Biochemist: The target is a fibrinogen C-terminal domain-containing protein from Mollusca: MLTSQGHYMLRIDMEDFENNQKYALYDNFSVGSESSDYILSVSGYSGDAGDSMAYHNGQKFSTKDKKNDKWDGECAVEFKGAWWYNACHYSNLNGLYLKGNHDSFADGVIWETWKGYFYSLKETTMIHDDPESLDR

The starting minibinder is: QSLEEFLSQPKLKLEKFKKKSPNLSFEITLENGRPRFTRTIRFDENEEEDEEEEEEEEEEVSLFSLQFIIFIVEFQELKQ

This is the structural model for those sequences.
């Protein structure tokens, strides 16, 4: 019996406050075990929102209680989220819900390659999908 | 542990988070017999908000997001 090492697909649907919708799709997505601090593996980008996840590939998950990022400070504390922070991020989909444009730097629900660091999205949907479905 | 037993676990139901934060949803559906995990965060412009609810919402979004990651990892380990 062949066993699948299954890399899953990740789709991220995003909507701003003007009813514009964009997406990012990653053909390969997996998250490591707790012992790896939930390391992110993501590749195979397609979509129209730009690739704001590539910077995070290979990074561990950080929260305000657990620093695993690459910055001397604490990305999760500074940017008010929980994410695979590097030093620190191009996406912050678990950030503050700041309702569109905001003056604070990069701490909203941002996707830098689409709306930049100063715009918090209205809605985000992350879809973890089995790659064998391929019916996206 | 079979996929059906995994999907039936009570801890996959985020009822506590849904009751406190209706802006958060987590759904498991079967696509061609395989699970699809969907997580949505959206702003609810129609609800009454105060400063205390906003602070609780921030903590709940962080916990909700970590729980989503944990469910994905547990599912991936089940299939190994």
């Amino acid at each position: 019996m062949l066993t699948s090492q299954g890399h899953y697909m990740l789709r991220i649907d995003m909507e701003d406050f003007e009813n514009n919708q964009k997406y990012a799709l990653y053909d390969n997505f997996s998250v490591g075990s707790e012992s790896s601090d939930y390391i992110l593996s993501v590749s195979g980008y397609s979509g129209d929102a730009g690739d704001s996840m590539a910077y995070h590939n290979g990074q561990k998950f950080s929260t305000k209680d657990k620093k695993n990022d690459k910055w001397d400070g604490e990305c999760a504390v500074e940017f008010k989220g929980a994410w695979w922070y590097n030093a620190c991020h191009y996406s912050n989909l678990n950030g503050l819900y700041l309702k569109g444009n905001h003056d604070s730097f990069a701490d909203g629900v941002i996707w830098e390659t689409w709306k930049g660091y100063f715009y918090s999205l209205k809605e985000t949907t992350m879809i973890h999908d089995d790659p064998e479905s391929l019916d996206r | 542990q079979s996929l059906e037993e995994f999907l039936s676990q009570p801890k996959l139901k985020l009822e506590k988070f849904k009751k406190k934060s209706p802006n958060l949803s987590f759904e498991i559906t079967l696509e061609n017999g395989r699970p699809r995990f969907t997580r949505t965060i959206r702003f609810d412009e129609n609800e009454e908000e105060d400063e205390e609810e906003e602070e609780e919402e921030e903590e709940e979004v962080s916990l909700f997001s970590l729980q989503f990651i944990i469910f994905i990892v547990e599912f991936q380990e089940l299939k190994q």

Structural biologist: Every structure and outcome here is predicted; none is measured.

Biochemist: Up, down or flat: binding after F37Y?

Structural biologist: Down, by prediction. On the binder's second strand, Phe37 pairs backbones with target His128 and rests against it. With tyrosine, the binder cannot be placed reliably, so why the added hydroxyl hurts is unclear.

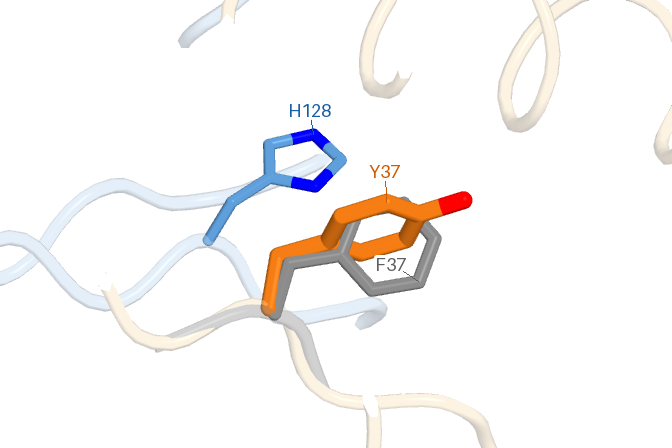
F37Y beside target His128, with the old side chain gray, the new one orange and the target blue. Dashes in these pictures mark polar contacts in a single prediction; only those that persist from model to model count as bonds in the text.

Biochemist: Would T38S+T40R+F43D make a stronger or weaker binder?

Structural biologist: Weaker, as modelled. On that strand, Thr38 grazes the target, Thr40 hydrogen-bonds to target Thr125, and Phe43 lies against target Phe17, Tyr97 and Lys99. Charges may suit the latter two positions poorly, but the mutant has no dependable pose, and no single mutation can be blamed.

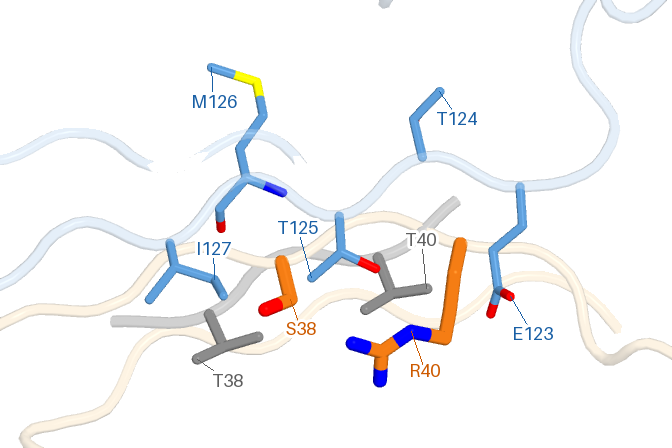
T40R and T38S, laid onto the earlier design's pose, near target Glu123, Thr125 and Ile127.

Biochemist: Which way does binding move with E58Q?

Structural biologist: Upward in the prediction, making this the working design. Glu58, on the binder's third helix, touches target Leu96. Glutamine keeps that contact, adds target Lys80 and Gly95, and hydrogen-bonds to the target backbone at Lys80 and Asn94. Its amide can donate hydrogen bonds, which probably suits these loops better than a carboxylate.

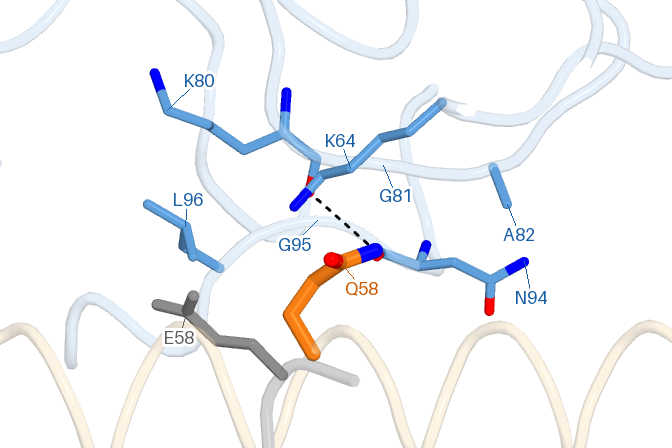
E58Q among target Lys80, Asn94, Gly95 and Leu96.

Biochemist: True or false: F75I would outperform the working design.

Structural biologist: False, it is expected to underperform. Binder Phe75, on the same helix, meets target Tyr8 and His128, while isoleucine reaches only Tyr8. Spanning both may take a ring.

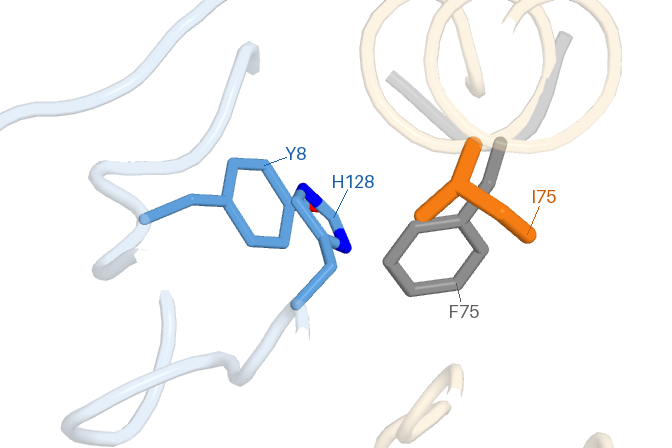
F75I beside target Tyr8 and His128.

Biochemist: Does F75Y weaken binding?

Structural biologist: No, predicted binding strengthens, and the mutation stays. Tyrosine retains both ring contacts and adds a hydrogen bond to target Asp130, a plausible source of the gain.

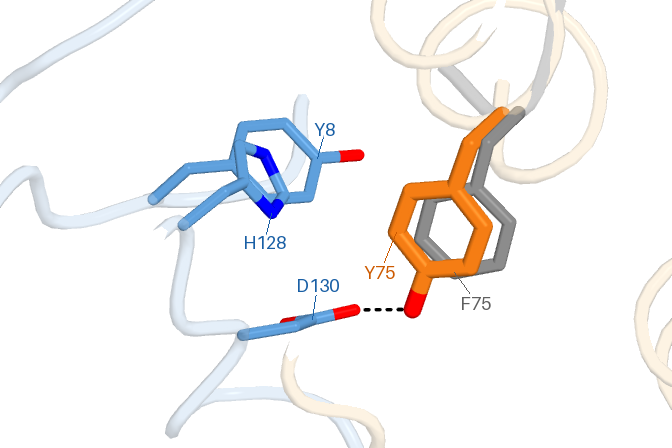
F75Y with target Tyr8, His128 and Asp130.

Biochemist: Up, down or flat after F43Y+E54K+K79R?

Structural biologist: Computed binding goes up, and all three carry forward. Binder Tyr43 still leans on target Tyr97, though without the backbone hydrogen bond, and trades target Lys99 for Val109. On the helix, position 54 only skims the target either way. Arg79 preserves lysine's salt bridge to target Asp130 and also reaches target Ser133 and the Glu132 backbone. Their contributions cannot be separated.

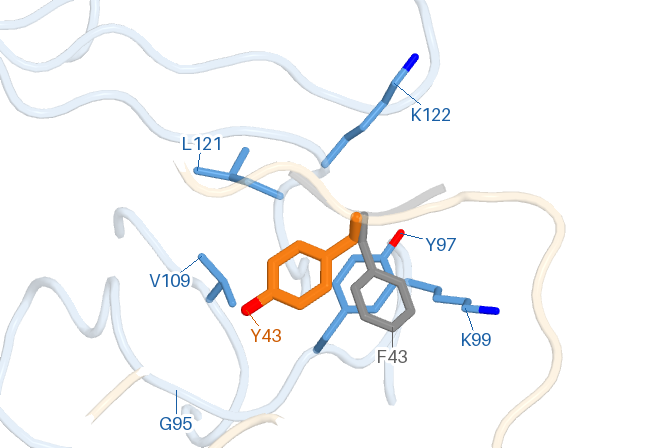
F43Y near target Tyr97, Lys99, Val109 and Lys122.

Biochemist: Would you call R34M+Y43E+R79H stronger or weaker?

Structural biologist: Far weaker, by prediction. On the binder's strand, Met34 touches target Asp129 in place of arginine's bond to the Pro131 backbone, and Glu43 loses tyrosine's packing and backbone pairing. Binder His79 gives up the Asp130 salt bridge for a backbone hydrogen bond with target Tyr8. Any of these losses could matter.

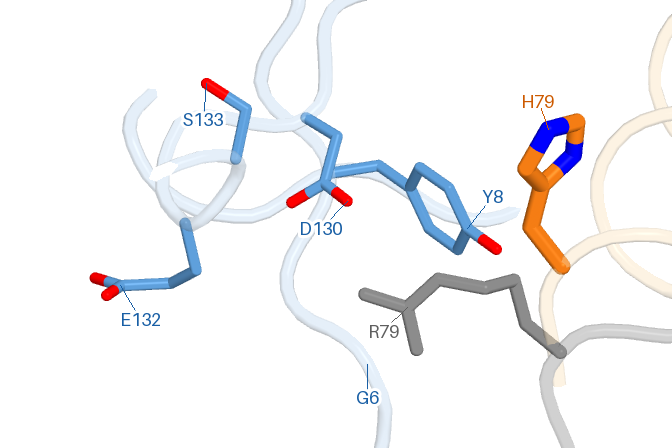
R79H near target Tyr8, Asp130, Glu132 and Ser133.

Biochemist: What direction does binding take with R34K+I41F?

Structural biologist: Downward, as modelled. Binder Lys34 exchanges target Pro131 for a salt bridge with Asp130. Farther along the strand, Phe41 keeps isoleucine's backbone pairing with target Thr124 and adds packing against target Tyr97 and Val109. Those local gains don't explain the decline.

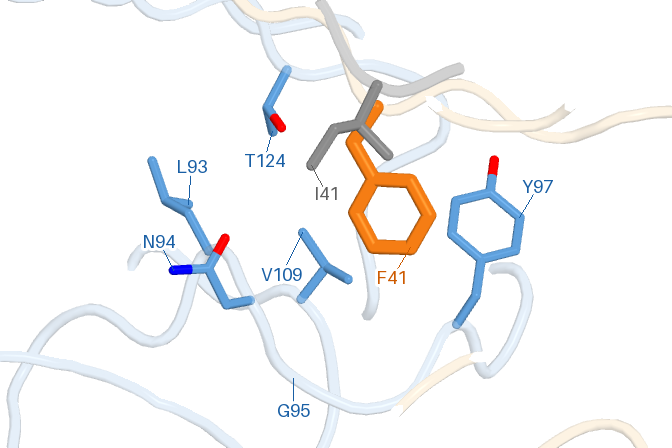
I41F near target Tyr97, Val109 and Thr124.

Biochemist: True or false: I41F alone would beat the working design.

Structural biologist: False, it is predicted to fall short. The ring makes the same contacts, but binder loop residues Glu45 and Glu47 let go of target Phe17 and Lys99, as in the previous mutant. The extra bulk may disturb the fit elsewhere.

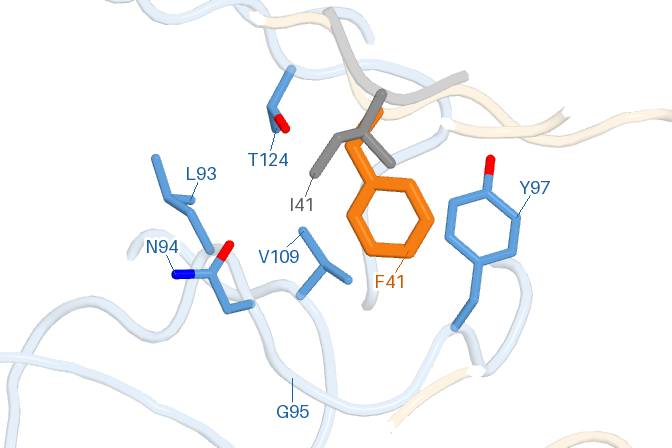
I41F alone, with target Tyr97, Val109 and Thr124.

Biochemist: Does I41F+I69L+Q76K make a weaker binder?

Structural biologist: Yes, much weaker in the prediction. Besides the strand mutation, it alters two helix residues: Ile69, nestled against target Tyr38, Phe61 and Trp84, and Gln76, which hydrogen-bonds to target His128 and the Val31 backbone. No trustworthy pose emerges, so the new contacts are unknown.

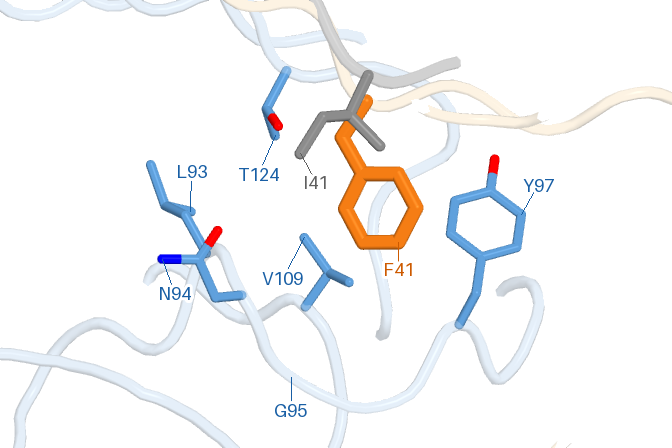
I41F from the triple mutant, with target Tyr97, Val109 and Thr124.

Biochemist: Is binding up, down or flat after S65L?

Structural biologist: Down, as computed. Ser65 on the binder's helix hydrogen-bonds to target Asn94. Leucine replaces that bond with packing against target Phe61, Trp83 and Asn94, so a small polar side chain seems more useful here than extra nonpolar surface.

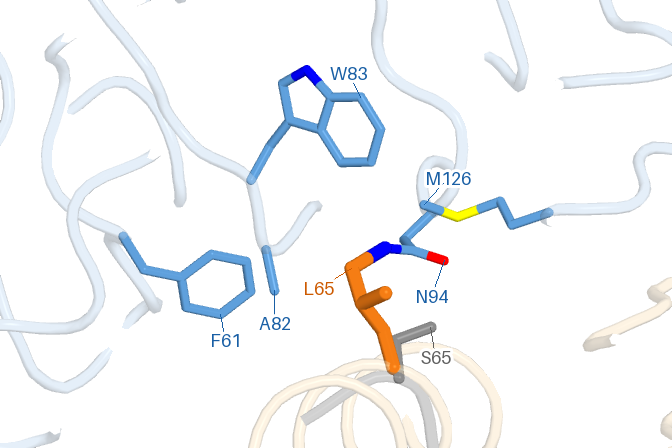
S65L among target Phe61, Trp83 and Asn94.

Biochemist: With R39L+L78Y, is the binder stronger or weaker?

Structural biologist: Far stronger, by prediction, and both join the working design. On the strand, Leu39 keeps the backbone pairing with target Met126 but loses arginine's packing there and its hydrogen bond to target Asn94. Helix position 78 makes no lasting target contact before or after. The contacts don't account for so large a gain, and neither mutation is tested alone.

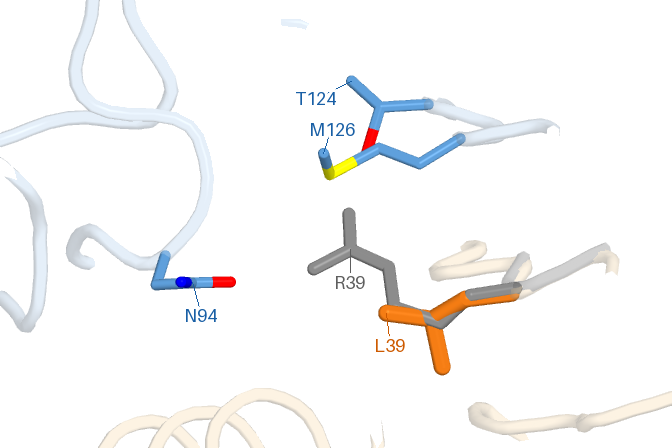
R39L near target Asn94, Thr124 and Met126.

Biochemist: On this background, which way does R34K+I41F move binding?

Structural biologist: Downward again, as modelled. Binder Lys34 touches target Asp130 but gives up arginine's hold on Pro131 and Leu134, while binder Phe41 only keeps its backbone pairing. The lost arginine contacts may contribute.

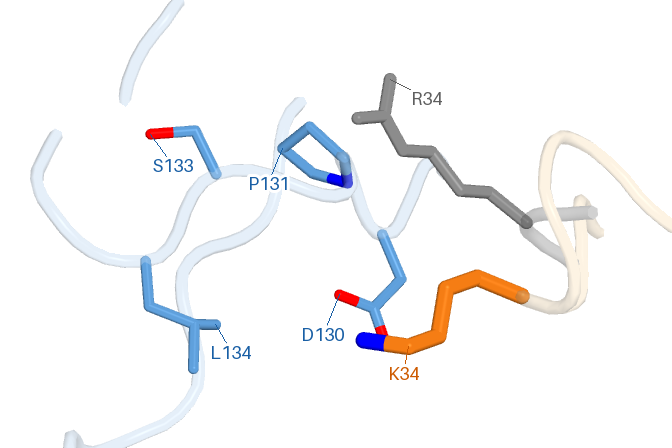
R34K beside target Asp130, Pro131 and Leu134.

Biochemist: True or false: I69L would outperform the working design.

Structural biologist: False, it is expected to do far worse. Binder Leu69 still meets target Phe61 and Trp84 but loses Tyr38. Since leucine and isoleucine are the same size, this aromatic patch appears sensitive to where the side chain branches.

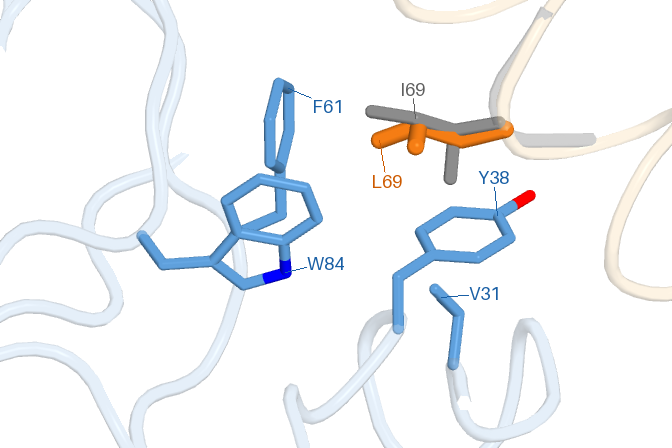
I69L against target Tyr38, Phe61 and Trp84.

Biochemist: Does S62T weaken binding?

Structural biologist: Yes, in the prediction. Ser62 on the binder's helix only brushes target Gly81, Ala82 and Asn94. Threonine presses against Ala82, while binder Gln58, Ile70 and Val73 lose contacts, so the added methyl may nudge the helix.

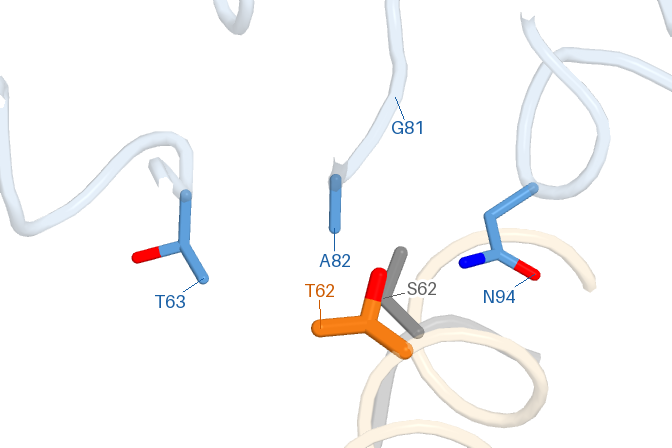
S62T near target Gly81, Ala82 and Asn94.

Biochemist: Up, down or flat for I41F alone in the current working design?

Structural biologist: Computed binding is down. Binder Phe41 gains target Tyr97, but binder Gln76 loses its hydrogen bond to target His128, among other shifts. Again, accommodating the ring seems to carry a cost elsewhere.

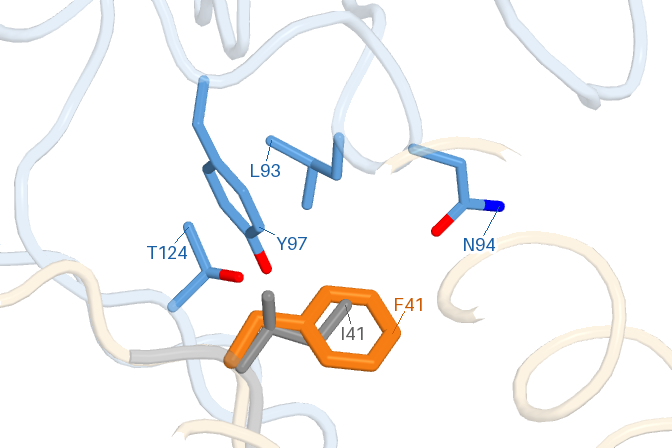
I41F near target Leu93, Asn94, Tyr97 and Thr124.

Biochemist: Which design comes out best?

Structural biologist: The one carrying R39L+F43Y+E54K+E58Q+F75Y+L78Y+K79R, with a confidently modelled interface and far better predicted binding than the start: QSLEEFLSQPKLKLEKFKKKSPNLSFEITLENGRPRFTLTIRYDENEEEDEEEKEEEQEEVSLFSLQFIIFIVEYQEYRQ

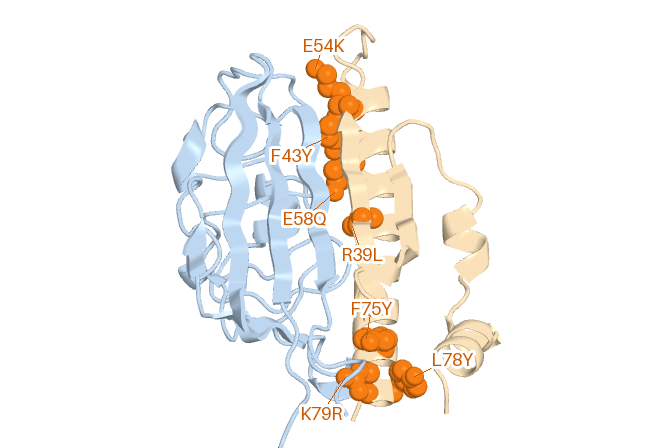
The final complex, with the target pale blue, the binder pale orange and side chains that differ from the start as orange spheres.

Biochemist: So what does this target want from a binder?

Structural biologist: The predictions favor a strand and a helix working together. The strand pairs backbones with target Lys122 through His128, using Phe37, Leu39, Ile41 and Tyr43, while binder Arg36 and Arg42 meet target Asp129 and Glu123. The helix does best with isoleucine at 69 against the aromatic patch, a neutral amide at 58, small serines at 62 and 65, and tyrosine at 75 for both ring packing and a hydrogen bond. Binder Arg34, Leu39, Tyr43, Gln76, Tyr78 and Arg79 also belong to the favored design, though only combined mutations support them.

The predictions argue against tyrosine at 37, phenylalanine at 41, extra bulk at 62 or 65, leucine at 69 and losing the ring at 75. Acids at 43 are suspect too, though never tested alone. Added packing at one position is not enough if the rest of the interface loosens.